# Swapping side chains on a nanobody against a rice enzyme

The target is phosphopantothenate--cysteine ligase 2 from Oryza sativa subsp. japonica.

Target sequence: MAADPTTGGGEAESFFRAAPPLRDQDRVAGDLADFVARHSGSGGGGRLAGVVCVTSGGTTVPLEQRCVRYIDNFSSGQRGAASTEYFLKAGYAVIFIYRRGSKQPYCRFLPEDSFLDLFELGEESDIQVPESHAAVVKTAIRNYRKAIDEGLLLKLPFTTIFEYLQLLQMVGTAMNCLGRQGMFYLAAAVSDFYVPWESMAKHKIESASGPLNMQLNQVPKMLFILRKQWAPSAFCVSFKLETDPDILLQKAEAALRKYGMNVVVANELANYKDVVVMVTSNGRTTVRRPSKEDDVEEQLIDLLVEMHSEHIMQLNQDVHKLT

Starting nanobody, numbered sequentially along the chain: EVQLVESGGGVVQPGGSLRLSCAASGFTFDRYVLYWYRQAAGIERELIASIYREGSTNYVDSVKGRFTISRDNSENTMYLQMNSLRAEDTGLYYCATLYWTSGKYEDYWGQGTLVTVSS

In silico complex, binder last:
């Protein structure tokens, strides 16, 4: 007889209670409540296909309270930024939870280390964009301004695992009122372990003290909490990245069952820009970009939007509740 | 602690006007969306108007053109101007907000103010 695999829920509560305060929490919470309210149940503005929370980039684990050093779970944020552009094109409002310094929607063309190459000085020191970049820059500005000015894009930055999970909790609980219109697209690279805040050195750890011993706690299984508590009706998409293709799909299928995801997107590290496999309860769908000049995210998002539309049509929404 | 207090309800003839107020305290009023709901006897509360942080508004079809929601962030007060009142507008009127406290968003409501449109 198998025991229930779910464990007591105190780990998540302990994590949040012990976490440092989220920077600008009141402002973020108000902006988020406003954004979600604007896009919920709006018959008059009924062009909206849905609301999606996209997570992007990678978390850090601070090693000191006045953090000089950290463990980085690196991701460029390319997947999340590109996907946000395609969700906006598909008529979604997007909450973009992103690592500071990662790739941004409409800005993926920016040179990594040569930002000033986008500009030149004209006569009398006027700042100009060279002709070679002008069309791309104009398009990016137009699309970005439209998304912001129409209230379709809300950007929420993070750096640490604490900030990330605090934002995810806030967004998850805020989006509960959207019911099946809500989607989670969880593309961020999230740390599995962290140093408890109260266990950290207050200042920089000295290297001359010999080997560093640290106790790392497991990050709570927040995907499970999101699916069961915060937004149980939402359409949830998660990602699985592996270097070994022989175990990738097995792990993606296991994650689908374990967390009750609607879709697990399986990626191989060597070719994640070229091909992904969508794993659902109905089987597998391979998505390939037509050429290296195309984004795999274009077709991926088209298919997710279609699946989400079907998910929405199984309606039982509480359109009159605030929560 | 969050408090919302409605006032301005009363008895009015059909076609008349009333102005409701909602005085708010205990939260960052200027950063949150605010709502008016109404509840007729024996019926569930109905969202009738919303006002967003930047001042844009949304209304249910039955009140469009007759009701105007507004806010004064310097006085922490929201208003509902009700014109061309009808018998079906009779009910208890509530102001509401959704505010983040300690790990979750919670609904906050006033006690309501009664509007009666006598035919």

All structures and binding effects here are computed, not measured, and may be mistaken.

## E106V

What happens when valine replaces E106 in the binder's CDR3 loop?

Result: Computed binding drops sharply. E106 has no stable contact with the target, yet the mutant cannot be placed reliably, so contacts do not explain the loss. The starting design stays.

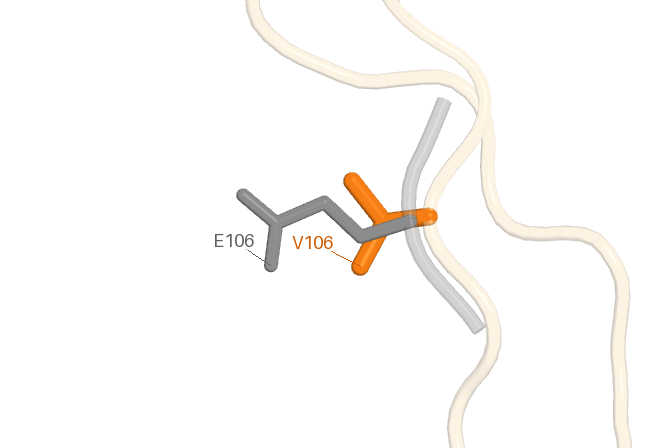
E106V, with the old binder overlaid on the new pose: old side chain gray, new one orange, and no target residue (blue in other close-ups) near enough to draw. Only one of the repeated predictions is pictured each time, with dashes for its possible hydrogen bonds; the discussion ignores those that don't recur across predictions.

## G55K, N58K and S102G

How do two lysines in CDR2 and a glycine in CDR3 fare?

Result: The calculation strongly disfavors them. None of the original residues holds the target steadily, and the mutant has no dependable pose to reveal a cause. The swaps are dropped.

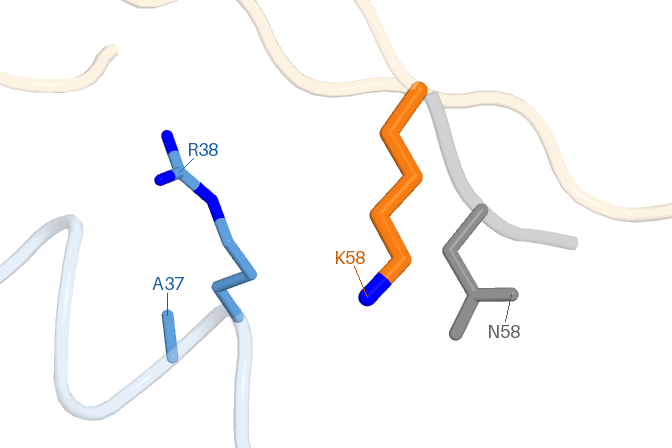
N58K beside target residues A37 and R38.

## D107Y

What does trading a CDR3 aspartate for tyrosine do?

Result: The swap is predicted to be highly beneficial. D107 has no lasting contact, and Y107 only grazes target C177. Elsewhere, binder R53 gains packing against target D31, and binder Y105 against target T173, so the benefit may be indirect. This becomes the best design so far.

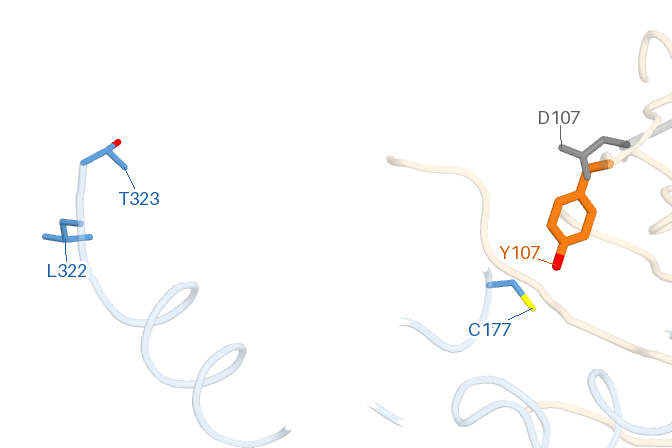
D107Y with target residues C177, L322 and T323.

## E54G, G103F, Y105I and Y107M

What if four residues at the interface change together?

Result: Computed binding falls steeply, and the mutant is set aside. Beforehand, binder E54 forms a salt bridge with target R38, and the backbone of binder G103 hydrogen-bonds to target Q169. Binder Y105 rests against the target's A29, L32, M170, T173 and A174. The new pose is too uncertain to read. Losing the salt bridge or the large ring could hurt, but no swap can be singled out.

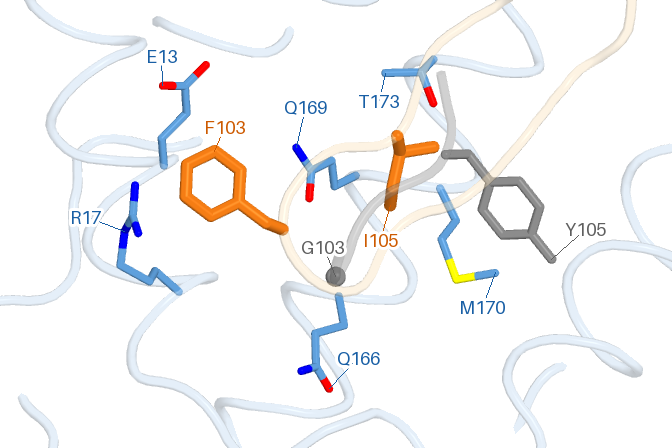
Y105I and G103F, with the old binder overlaid on the new pose, near target residues including Q166, Q169, M170 and T173.

## R31Q and Y105F

Does it matter if binder R31 loses its charge and Y105 its hydroxyl?

Result: The pair is predicted to be neutral. F105 gives up the hydrogen bond to the backbone of target A29, but keeps the same packing partners and gains a backbone hydrogen bond with target T173. Q31 only brushes target D26 and R27, where arginine sat snugly. The ring at 105 seems to matter more than its hydroxyl. Neither swap is kept.

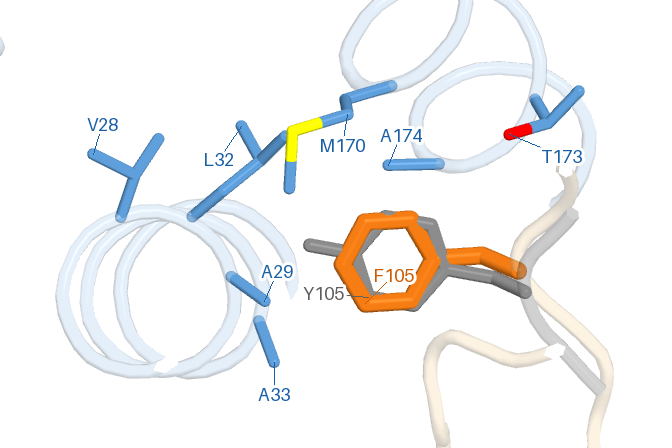
Y105F among target residues including A29, L32, M170, T173 and A174.

## G55K, N58K, L98P, S102G and Y107D

What if the earlier lysines and glycine return with a proline at 98, while 107 reverts to aspartate?

Result: Computed binding rises substantially, making this the best design so far. Binder N58 hydrogen-bonded to the backbone of target G43; K58 instead bonds to target S42 and the R38 backbone. P98 presses against target A33, which leucine only skimmed. Binder T28 gains hydrogen bonds to target D26, while binder G103 loses its bond to target Q169. K55 and D107 make no stable contact, and G102 hardly any.

Only L98P separates this mutant from the disfavored G55K, N58K and S102G mutant, so proline makes the difference in that background. It may stiffen the base of CDR3 in a shape that suits the target helix.

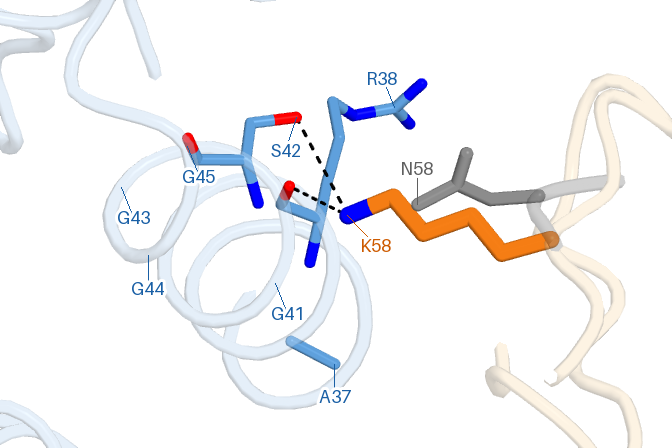
N58K with target residues A37, R38 and G41 through G45.

## E54Y, K58A, W100Y, G103L and Y105M

How does the interface respond to five swaps across CDR2 and CDR3?

Result: The set is predicted to be severely deleterious and is discarded. It removes the side chains at 54 and 58 that bond to target R38. It also shrinks binder W100, which covers target Q25, A29, Q169 and M170, and takes away the ring at 105. With no trustworthy new pose, any of these losses could be responsible, as could added bulk at 103.

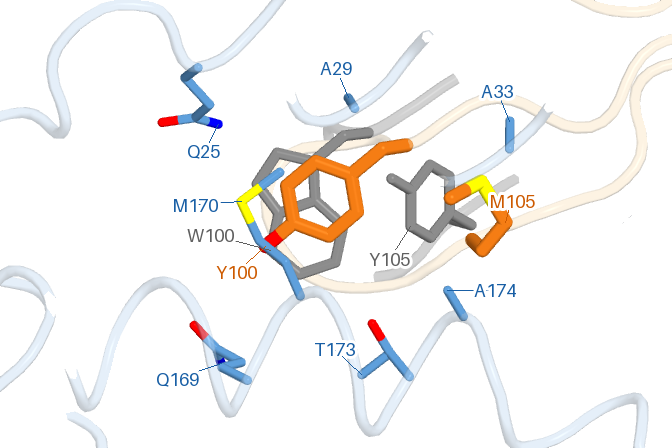
Y105M and W100Y with target residues including Q25, A29, Q169 and M170.

## T97V and G102E

What comes of placing valine and glutamate in CDR3?

Result: This mutant is heavily disfavored by the calculation and goes no further. Binder T97 has no regular target partner, and G102 just reaches target Q169. The mutant's placement is uncertain, and these sparse contacts offer no explanation.

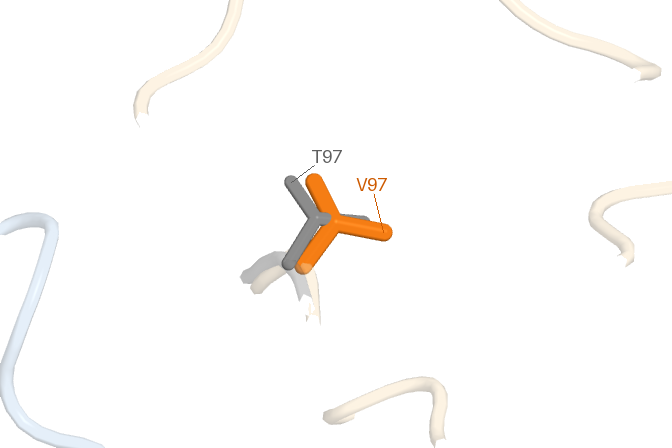
T97V, with the old binder overlaid on the new pose and no target residue close enough to draw.

## Y52F, S56T, T101K, G102E and Y105W

What does a larger ring at 105 do alongside four other swaps?

Result: Computed binding goes up slightly, and all five enter the best design so far. W105 keeps tyrosine's packing partners and adds target T173. It trades the hydrogen bond to the target's A29 backbone for bonds to T173 and the M170 backbone. Tryptophan plausibly suits this patch by combining a broad nonpolar face with a hydrogen-bond donor.

F52 lies against target D34, A37 and R38 as tyrosine did, and T56 hydrogen-bonds to R38, which serine was only grazing. K101 and E102 have no stable contacts. No swap earns sole credit, but E102 is tolerated here, which casts suspicion on T97V in the previous mutant.

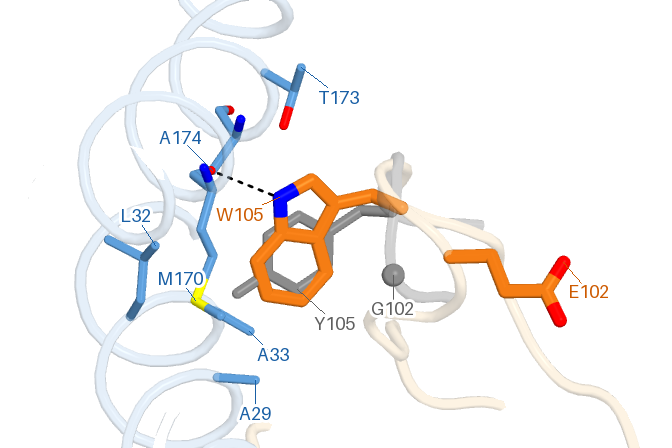
Y105W and G102E with target residues A29, L32, A33, M170, T173 and A174.

## S50A

Does removing the hydroxyl of binder S50 change anything?

Result: Computed binding is essentially unchanged. Neither side chain engages the target, and a new hydrogen bond from binder Y32 to the backbone of target G30 brings no clear gain. S50 stays.

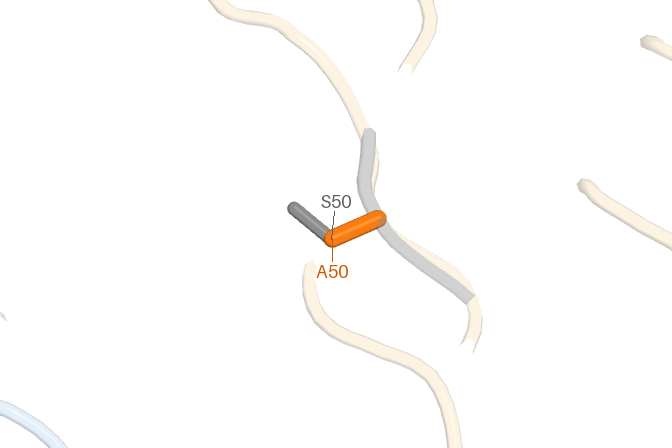
S50A, with no target residue within drawing distance.

## F27K and F52H

How do polar replacements for two binder phenylalanines fare?

Result: They are predicted to be strongly deleterious and are not kept. K27 makes a salt bridge with target D26, which F27 hardly met, and H52 retains its packing while adding a hydrogen bond to target D34. However, binder T28 loses its bonds to D26, and binder Y32 its packing against target A29. Perhaps F27 supports the shape of CDR1, though the swaps are not tested separately. New bonds can come at the cost of existing ones.

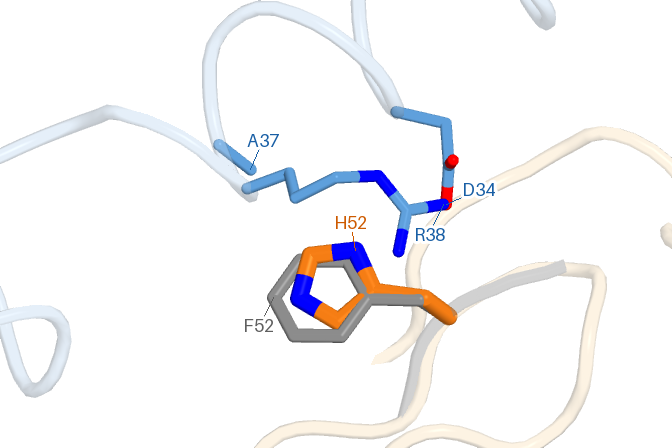
F52H beside target residues D34, A37 and R38.

## E54D and K101T

What about a shorter acid at 54, with threonine restored at 101?

Result: The calculation shows no real preference. D54 keeps the salt bridge to target R38 and avoids glutamate's close approach to the negatively charged target D34, suggesting that this repulsion costs little. Position 101 still has no steady partner. The best design so far stands.

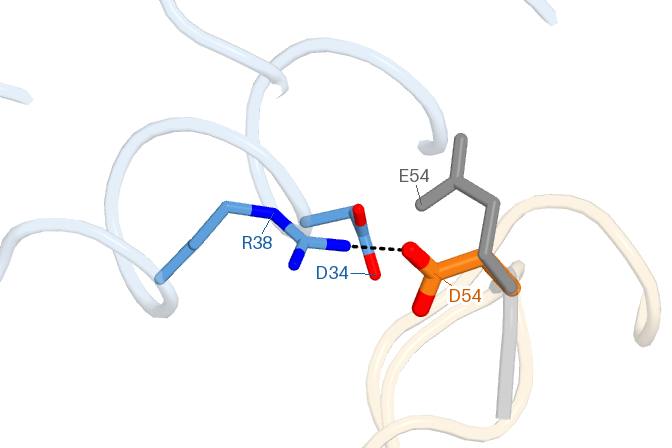
E54D with target residues D34 and R38.

## Y35F

What is the effect of taking the hydroxyl off binder Y35?

Result: The swap is predicted to be neutral. Either ring only brushes target A37. Binder L47, K58 and Y59 gain contacts with the target loop at S42, S40 and G43, respectively, without evident benefit. Y35 remains.

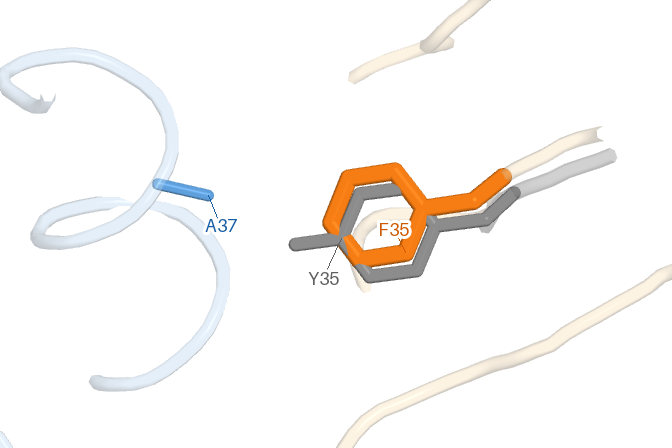
Y35F next to target residue A37.

## F52Y and T56V

What if tyrosine returns at 52 while valine replaces T56?

Result: Computed binding goes down markedly, so both swaps are dropped. Valine resembles threonine in shape but lacks a hydroxyl, and the hydrogen bond to target R38 disappears. Y52 shifts from target A37 and R38 toward G30 and D31, and binder R31 loses its salt bridge with D31. Because earlier designs tolerate Y52, valine or the combination is the likelier cause.

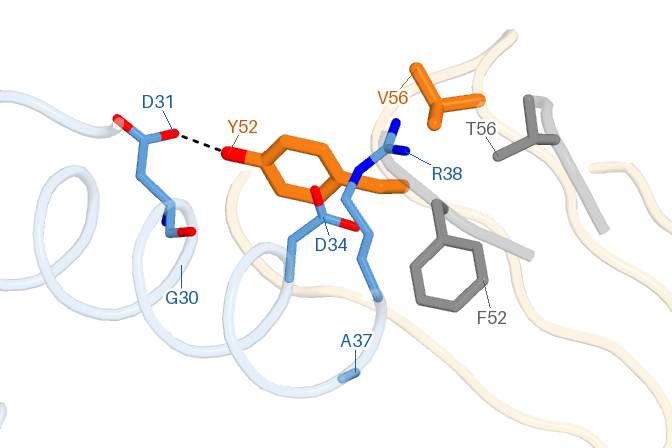
F52Y and T56V with target residues G30, D31, D34, A37 and R38.

## The resulting design and what the target wants

The best design overall carries Y52F, G55K, S56T, N58K, L98P, T101K, S102E and Y105W. Its predicted binding is far better than the starting nanobody's, and its interface is modelled with confidence.

Final sequence: EVQLVESGGGVVQPGGSLRLSCAASGFTFDRYVLYWYRQAAGIERELIASIFREKTTKYVDSVKGRFTISRDNSENTMYLQMNSLRAEDTGLYYCATPYWKEGKWEDYWGQGTLVTVSS

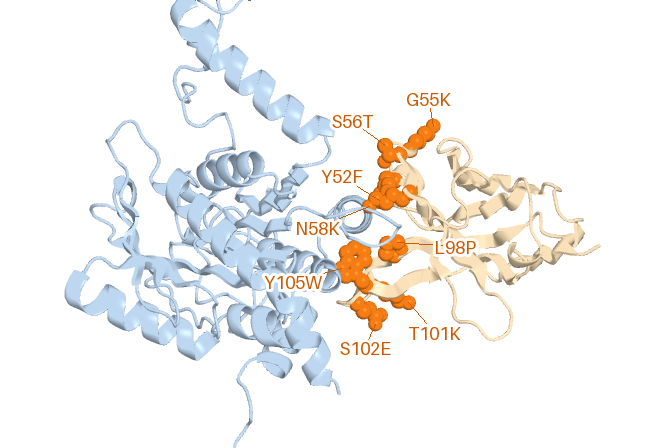
The final complex, with the target pale blue, the binder pale orange and side chains that differ from the start as orange spheres.

The predictions favor large aromatics at binder positions 100 and 105, covering the largely nonpolar helical surface around target A29 and M170. Tyrosine, phenylalanine and tryptophan all fit at 105. Proline at 98, against target A33, has the clearest individual support among the retained swaps.

Around target R38, they favor a binder with phenylalanine or tyrosine at 52, an acid at 54 and a small hydroxyl-bearing residue at 56, with K58 reaching the target backbone. Farther along the helix, binder R31 and R53 pair with target D31, while binder T28 and Y32 hydrogen-bond to target D26.

The calculations argue against E106V and against combinations that remove the ring at 105 while enlarging G103, replace F27 and F52 with polar residues, or put valine at 56 or 97. Most of these warnings rest on grouped swaps, but E106V shows that even a residue without steady target contact can matter greatly to predicted binding.